Changing an antibody Fv against the RapGH repressor

The target is the RapGH repressor from Flavobacteriales, or possibly one domain of it. Its site combines a helical face, bearing both charged and nonpolar side chains, with neighbouring loops and an acidic tail. All structures and binding outcomes here come from computation, and none has been measured.

Target sequence: MTLTPEKIEFLKSFGKRIETLRNEKKLSLRQLSQNCDIDYSDISKIEKGLRNIQISTILELAKGLDIQPKQLFDFETDKS

Starting Fv: VH: EVQLVESGGGLVQPGGSLRLSCAASGFTFSRFYMTWVRQAPGKGLEWVSVIKTSGSTDYADSVKGRFTISRHNSKNTLFLQMNSLRAEDTAVYYCARSTPAGRMRVWGQGTTVTVSS VL: DIQMTQSPSSLSASVGDRVTITCRASQSVGYFLNWYQQKPGKAPKLLIFAASGLQTGAPSRFSGSGSGTDFTLTISSLQPEDFATYYCQQTYDDPSLTFGQGTKLEIK

The predicted pose of the binder on its target:
């Protein structure tokens, strides 16, 4: 089973939240990658909503952005 | 009831300025992206601008440098400041509540801007 | 910019017909494609999100399919209230959120 439309949209919104936080911290993809154990090309795919990721990847992103993990989820999905 | 109401449209001459407002109610305004979409007479929908929850903005190339989107979260109000107006800016302007994924579920009824000599 | 081209630009159909409208992207947009319905003098109304997700409140006779560059909106049995203009919208890329030119569905 591929991802449902709701999950597809969630990954897109999550990726956009990551991109927004990275830009607020004035970090390039490469600079964020240097701060955590995620390759910059994978970060790029995550930001575009193209990767379904593990919860441990969320911890790495929060570490790289120097934020609490809960801040990665501060966005609305608008119930379907 | 979730509601968006645009105002501020009217007739303006080329080179003029106009400020549109969008009053929001029935939801937590500060938690959503807000978007302007326009529709020229007899034409399709054209995305104009978005303002994110962080306050950062993006614009369509056709309006970049001339239009400024802004929001007052405490007043539940979205704005579009339109400067250096051209005939091709003639349209109905809609505000819409949107998500980072770009889903636009809630729309206002629109306000009409006519740019004519 | 990603160009979104709809086909047909207009069509006439009868109540009860099965109607198919297509949308083609100039480059892949994955599943990031929405469909809207707009009636004269009214704001657009969201029908389909993420290619195939039916928006709550939209009639079940509407369905969406496709991915990448080719997308389809289907109305299984046309009702009188379905005569409107339909727009696709890509939500994949910047400057973003480009709409197709619209497909006008008229009563035969």
């Amino acid at each position: 089973m591929t991802l449902t439309p709701e999950k597809i949209e969630f990954l897109k919104s999550f990726g956009k939240r990551i991109e927004t936080l990275r830009n607020e911290k004035k970090l390039s993809l490469r600079q964020l990658s240097q701060n955590c154990d995620i390759d910059y090309s994978d970060i790029s795919k995550i930001e575009k909503g193209l990767r379904n990721i593990q919860i441990s990847t969320i911890l790495e992103l929060a570490k790289g952005l120097d934020i609490q993990p809960k801040q990665l989820f501060d966005f609305e999905t608008d119930k379907s | 009831e979730v509601q968006l109401v645009e105002s501020g449209g009217g007739l303006v001459q080329p080179g003029g300025s106009l400020r549109l407002s969008c009053a929001a109610s029935g939801f937590t305004f500060s938690r959503f992206y807000m978007t302007w979409v326009r529709q020229a007479p007899g034409k399709g929908l054209e995305w104009v601008s978005v303002i994110k929850t962080s306050g950062s903005t993006d614009y369509a190339d056709s309006v970049k440098g001339r239009f400024t989107i802004s929001r007052h979260n405490s007043k539940n109000t979205l704005f579009l400041q339109m400067n250096s107006l051209r005939a091709e800016d003639t349209a109905v302007y809609y505000c819409a509540r949107s998500t980072p994924a770009g889903r636009m579920r809630v729309w206002g009824q629109g306000t009409t801007v006519t740019v004519s000599s | 910019d990603i160009q979104m081209t709809q086909s047909p630009s207009s069509l006439s159909a009868s109540v009860g017909d099965r109607v198919t409208i297509t949308c083609r992207a100039s480059q892949s947009v994955g599943y990031f494609l929405n469909w809207y319905q707009q009636k004269p003098g009214k704001a657009p109304k969201l029908l389909i999100f993420a290619a195939s997700g039916l928006q709550t409140g939209a009639p079940s006779r509407f369905s969406g399919s496709g991915s990448g560059t080719d997308f389809t909106l289907t109305i299984s049995s046309l009702q009188p209230e379905d005569f409107a203009t339909y727009y696709c919208q890509q939500t994949y890329d910047d400057p973003s959120l480009t709409f197709g030119q619209g497909t006008k569905l008229e009563i035969k």

Numbering is sequential along each chain. Antibody residues are marked VH or VL, and unmarked residues belong to the target. Each mutant is made from, and compared with, the parent, meaning the best design so far.

1. VH p.Pro100Gln + p.Arg103Thr changes CDR-H3. The proline rests against Ser13 and Lys16, while the arginine forms a salt bridge with Glu9 and a hydrogen bond to the Asp78 backbone. Predicted affinity is higher, and this mutant becomes the parent. The glutamine hydrogen-bonds to the Ser13 backbone and reaches Phe75. The threonine hydrogen-bonds to Glu9, and VH Arg105 switches its salt bridge from Asp78 to Glu9. The gain may come from adding a polar bond while keeping Glu9 paired.

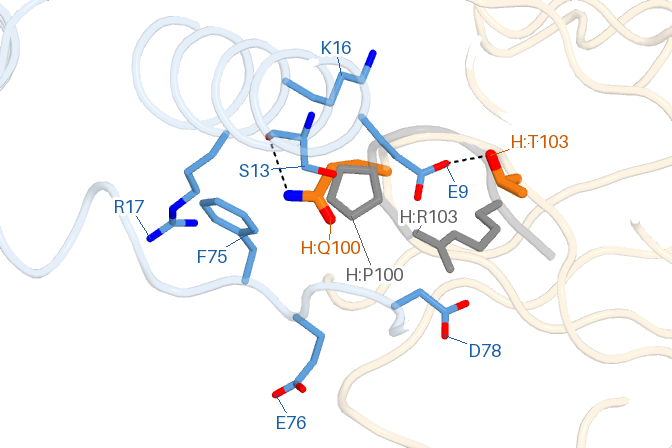
VH p.Pro100Gln + p.Arg103Thr near Glu9, Ser13, Lys16 and Phe75, with old side chains gray, new ones orange and target residues blue. Here and below, any dashes link polar atoms that lie close in one sampled model; some don't hold up in repeat predictions, and the text doesn't count them.

2. VL p.Tyr31Arg + p.Gly53Arg replaces a CDR-L1 tyrosine lying against Ile8 and a CDR-L2 glycine that grazes Pro5. The mutant looks like a large step backward in the model. No reliable binding arrangement emerges, so its contacts are unknown. Long, charged side chains plausibly suit this nonpolar patch poorly.

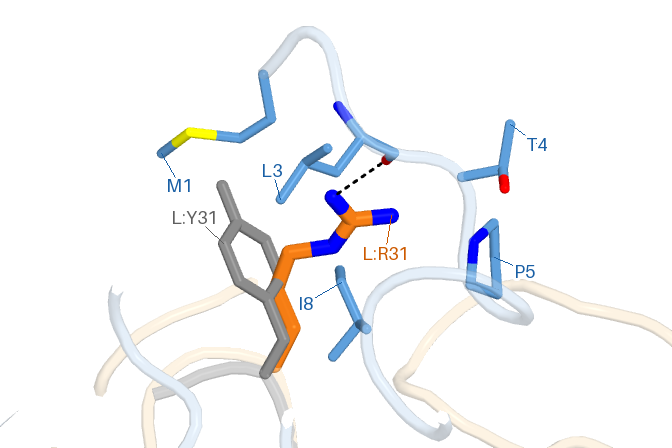
VL p.Tyr31Arg with Leu3, Pro5 and Ile8.

3. VL p.Tyr31Ile + p.Tyr92Phe alters the tyrosine on Ile8 and a CDR-L3 tyrosine touching Lys48 and Leu50. The pair is predicted to reduce affinity. The isoleucine still meets Ile8, but the phenylalanine keeps only Lys48, and VL Ala50 slips off Ile8. Thinner nonpolar packing may be responsible.

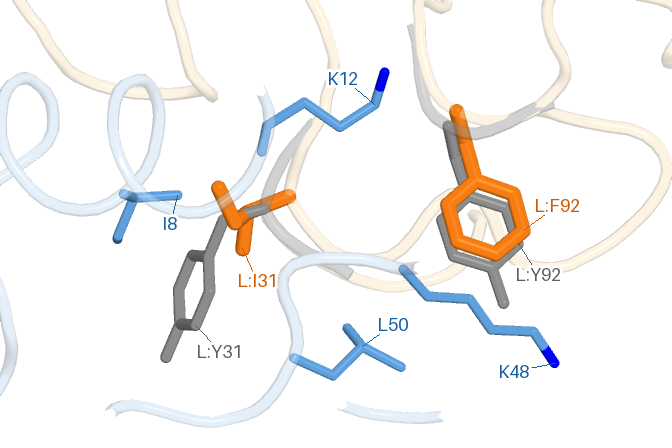
VL p.Tyr31Ile + p.Tyr92Phe with Ile8, Lys48 and Leu50.

4. VH p.Thr103Arg + VL p.Ser52Ala restores the arginine in place of the threonine bonded to Glu9, and trims a serine at the edge of Pro5. Computed affinity is lower than the parent's. The arginine regains its salt bridge with Glu9, but VH Arg105 loses its own, and VH Gln100 gives up the Ser13 hydrogen bond and Phe75. The alanine remains peripheral, which suggests that the bulky arginine unsettles CDR-H3.

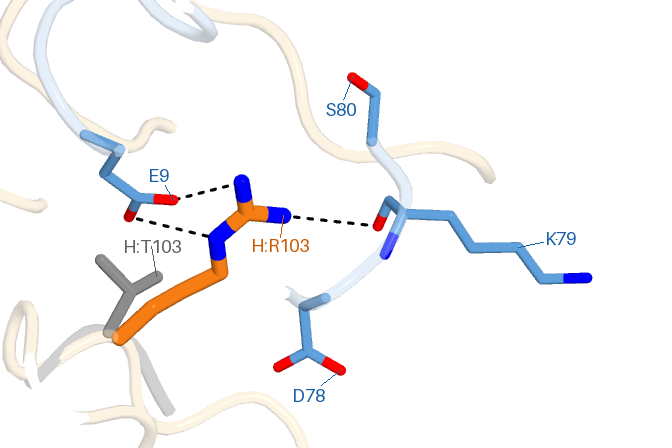
VH p.Thr103Arg with Glu9, Asp78 and Lys79.

5. VH p.Phe32Tyr + VL p.Gly30Tyr + VL p.Pro95Lys changes a CDR-H1 ring on Glu76 and two residues without lasting target contacts. The prediction looks like an improvement, and the mutant becomes the parent. VH Tyr32 stays on Glu76, VL Tyr30 reaches Leu50, and VL Lys95 finds no stable partner. VH Arg105 now bridges to Asp78 as well as Glu9. Covering Leu50 could help, although no change is tested alone.

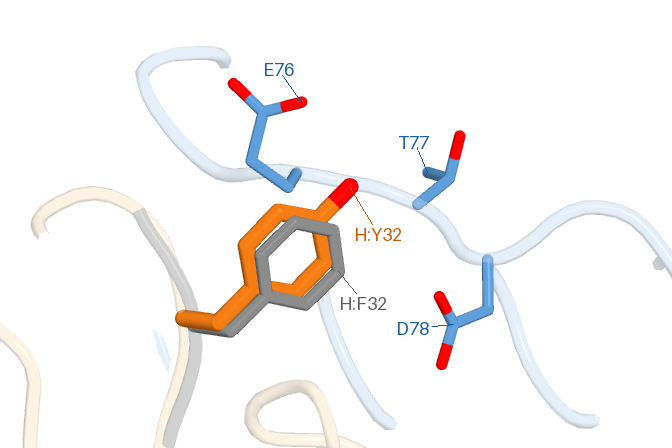
VH p.Phe32Tyr with Glu76, Thr77 and Asp78.

6. VH p.Lys52Ser + p.Gly102Leu changes residues in CDR-H2 and CDR-H3, neither in regular contact with the target. The pair enhances modelled affinity and is carried forward. The serine also lacks a partner, and the leucine only brushes Lys12, so the contacts do not explain the gain.

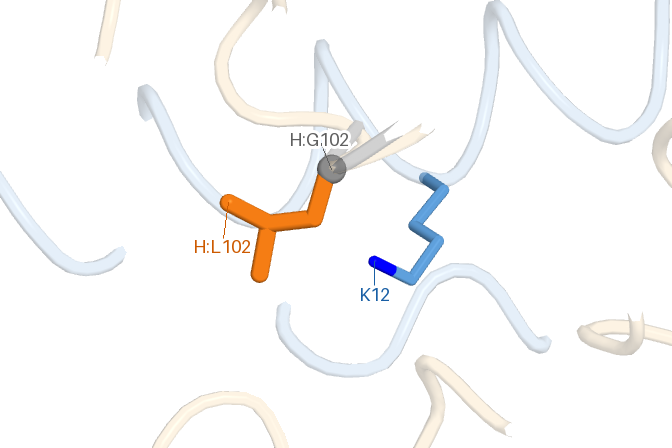
VH p.Gly102Leu with Lys12.

7. VH p.Tyr32Phe + VL p.Phe32Tyr + VL p.Thr91Val alters three contact residues. The first lies on Glu76, the second spans Ile8, Lys12, Gly49 and Leu50, and the third bonds to Lys12 through its backbone. Predicted affinity is similar, so the parent stays. VH Phe32 keeps Glu76, and VL Val91 keeps the backbone bond, which needs no particular side chain. VL Tyr32 hydrogen-bonds to the Gly49 backbone but leaves Leu50, perhaps an even exchange.

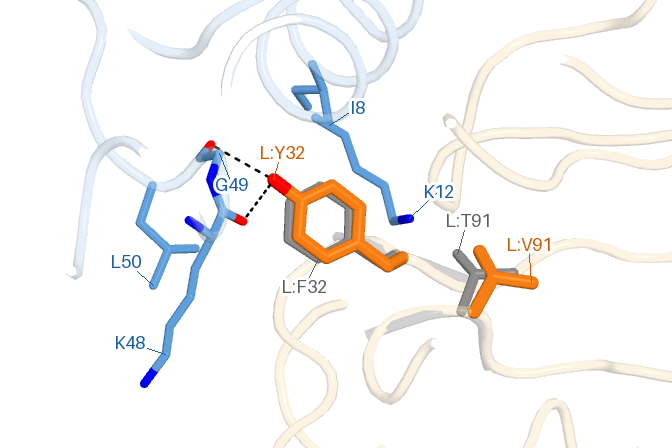
VL p.Phe32Tyr + p.Thr91Val with Ile8, Lys12, Gly49 and Leu50.

8. VH p.Gln100Glu + p.Arg105Asp replaces the glutamine bonded to Ser13 and the arginine bridging Glu9 and Asp78. This looks like a major setback for predicted binding. The model finds no convincing complex. An aspartate between two target acids would probably be repelled, though the glutamate may also contribute.

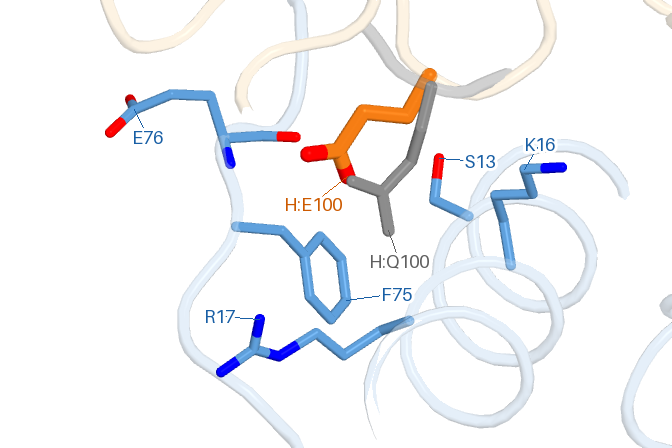
VH p.Gln100Glu laid onto the parent's pose, with Ser13, Lys16, Arg17 and Phe75.

9. VL p.Tyr31Asn + p.Thr56Ile changes the tyrosine on Ile8 and a threonine hydrogen-bonded to the Ser80 backbone. The pair is affinity-neutral in the model and is not kept. The asparagine still touches Ile8, while the isoleucine leans on Ser80 and bonds to it backbone to backbone. With both contacts preserved, neither original side chain appears essential.

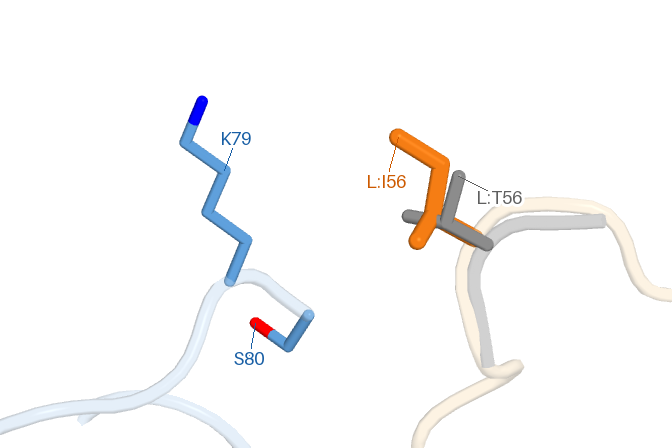
VL p.Thr56Ile with Lys79 and Ser80.

10. VH p.Tyr32Asp + VH p.Tyr33Leu + VL p.Lys95Phe replaces the ring on Glu76, a tyrosine skimming Lys16, and a lysine close to that same positive residue. Predicted affinity is far lower. The aspartate scarcely reaches Glu76, and the other new residues make no lasting contact. VH Arg97 loses its salt bridge with Asp78, and VH Thr99 leaves Glu76 and Thr77. An acid facing the acidic tail is a likely cause.

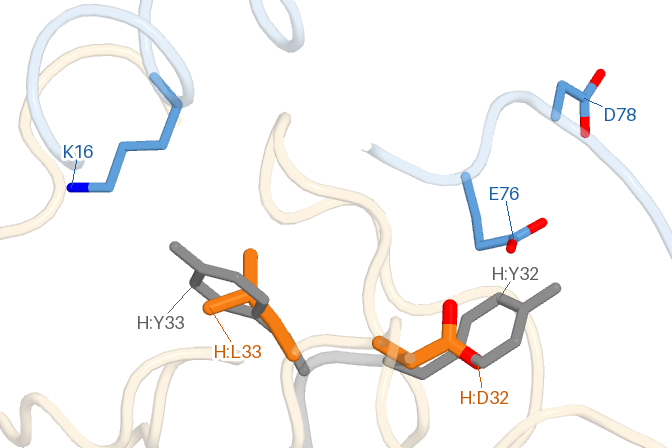
VH p.Tyr32Asp + p.Tyr33Leu with Lys16, Glu76 and Asp78.

11. VH p.Arg105Ser + VL p.Phe49Tyr + VL p.Thr56Leu changes the bridging arginine, a framework ring on Pro5, Glu6 and Ser80, and the threonine bonded to Ser80. The modelled result looks like a step backward. The serine offers only a hydrogen bond to Asp78, the tyrosine trades Ser80 for Glu9, and the leucine hardly meets Ser80. Losing the salt bridges probably matters, as may the looser hold on the tail's tip.

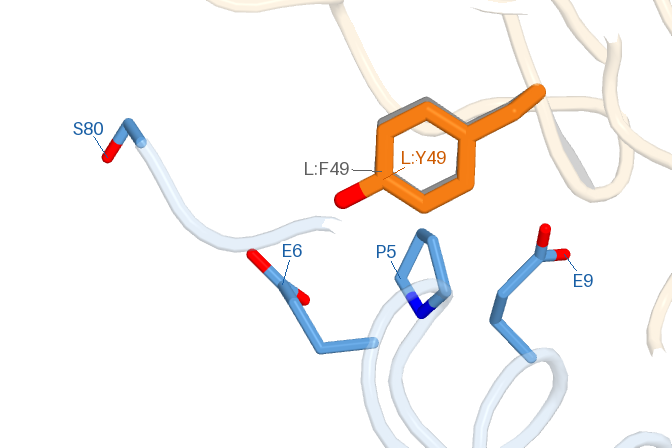
VL p.Phe49Tyr with Pro5, Glu6, Glu9 and Ser80.

12. VL p.Tyr30Ile + p.Gly53Asn replaces the tyrosine on Leu50 and the glycine beside Pro5. The pair sharply reduces computed affinity. The isoleucine keeps Leu50 and the asparagine presses on Pro5, but VL Phe32 loses Ile8 and Gly49, and VL Phe49 shifts from Glu6 to Glu9. Added bulk near Pro5 may displace these rings.

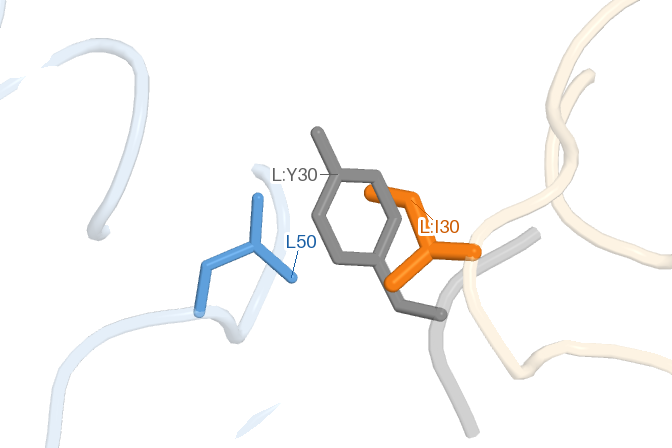
VL p.Tyr30Ile with Leu50.

13. VL p.Tyr30Asn + p.Ala50Phe changes the same tyrosine and an alanine touching Pro5 and Ile8. Expected affinity is about level with that of the parent, which is retained. The asparagine still meets Leu50, and the phenylalanine extends to Glu9 and Lys12, while VL Tyr92 loses Lys48. Gains and losses may cancel.

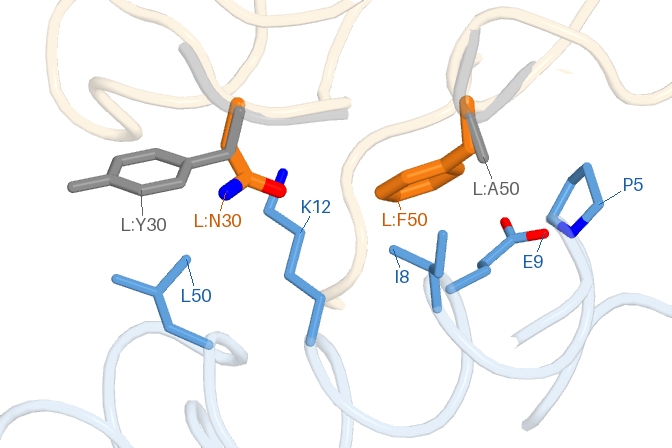
VL p.Tyr30Asn + p.Ala50Phe with Pro5, Ile8, Glu9, Lys12 and Leu50.

14. VL p.Phe32Tyr + p.Ser52Tyr alters the ring between Ile8 and Leu50 and the serine bordering Pro5. The prediction looks like a draw, and the parent stands. VL Tyr32 hydrogen-bonds to the backbones of Lys48 and Gly49. VL Tyr52 covers Thr2, Pro5 and Ile8 and bonds to the Leu3 backbone. These additions may merely repay the cost of shedding water from polar groups.

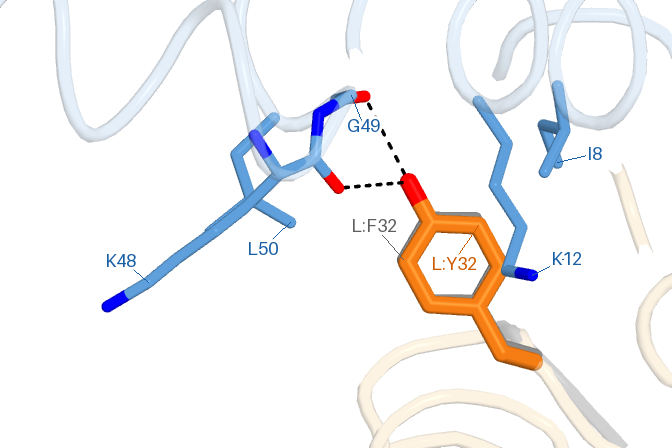
VL p.Phe32Tyr with Ile8, Lys12, Lys48, Gly49 and Leu50.

15. VL p.Gly53Ala + p.Gln55Lys replaces the glycine near Pro5 and a glutamine resting on Ser80. The pair is affinity-reducing in the model. The alanine contacts Pro5, but VL Phe49 loses that residue, VL Ala50 loses Ile8, and the lysine largely withdraws from Ser80. Even a methyl group may crowd Pro5, although the lysine could share the blame.

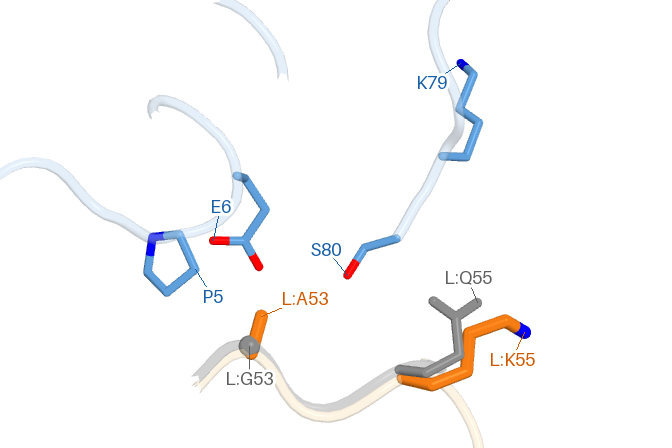
VL p.Gly53Ala + p.Gln55Lys with Pro5, Glu6, Lys79 and Ser80.

The best design is mutant 6, which combines the changes from mutants 1, 5 and 6. Its predicted binding is far better than that of the starting Fv, and its interface is modelled with confidence.

Final Fv: VH: EVQLVESGGGLVQPGGSLRLSCAASGFTFSRYYMTWVRQAPGKGLEWVSVISTSGSTDYADSVKGRFTISRHNSKNTLFLQMNSLRAEDTAVYYCARSTQALTMRVWGQGTTVTVSS VL: DIQMTQSPSSLSASVGDRVTITCRASQSVYYFLNWYQQKPGKAPKLLIFAASGLQTGAPSRFSGSGSGTDFTLTISSLQPEDFATYYCQQTYDDKSLTFGQGTKLEIK

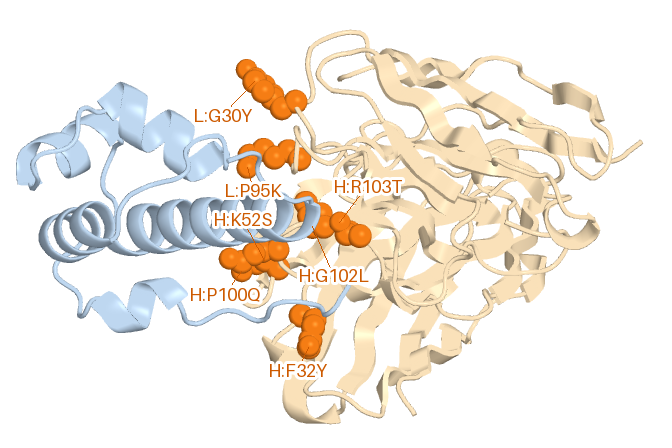
The final complex, with the target pale blue, the Fv pale orange and side chains that differ from the start as orange spheres.

Against this target, the predictions favor positive charge facing the acids: VH Arg31 at Asp74 and Glu76, VH Arg97 at Asp78, and VH Arg105 between Asp78 and Glu9. They favor an aromatic ring at VH 32 against Glu76, and neutral hydrogen bonders in CDR-H3, with VH Gln100 at Ser13 and the compact VH Thr103 at Glu9.

On the other side of the site, they favor nonpolar cover for Pro5, Ile8 and Leu50, supplied by VL Phe32, VL Phe49 and their neighbours. VL 32 accepts tyrosine, and VL 30 and VL 31 can each take asparagine in the combinations tried. Extra contacts at the rim bring no clear predicted benefit.

The predictions argue against acids at VH 32 or VH 105, a return to arginine at VH 103, and anything larger than glycine at VL 53. Each warning is an inference, because every mutant carries several changes.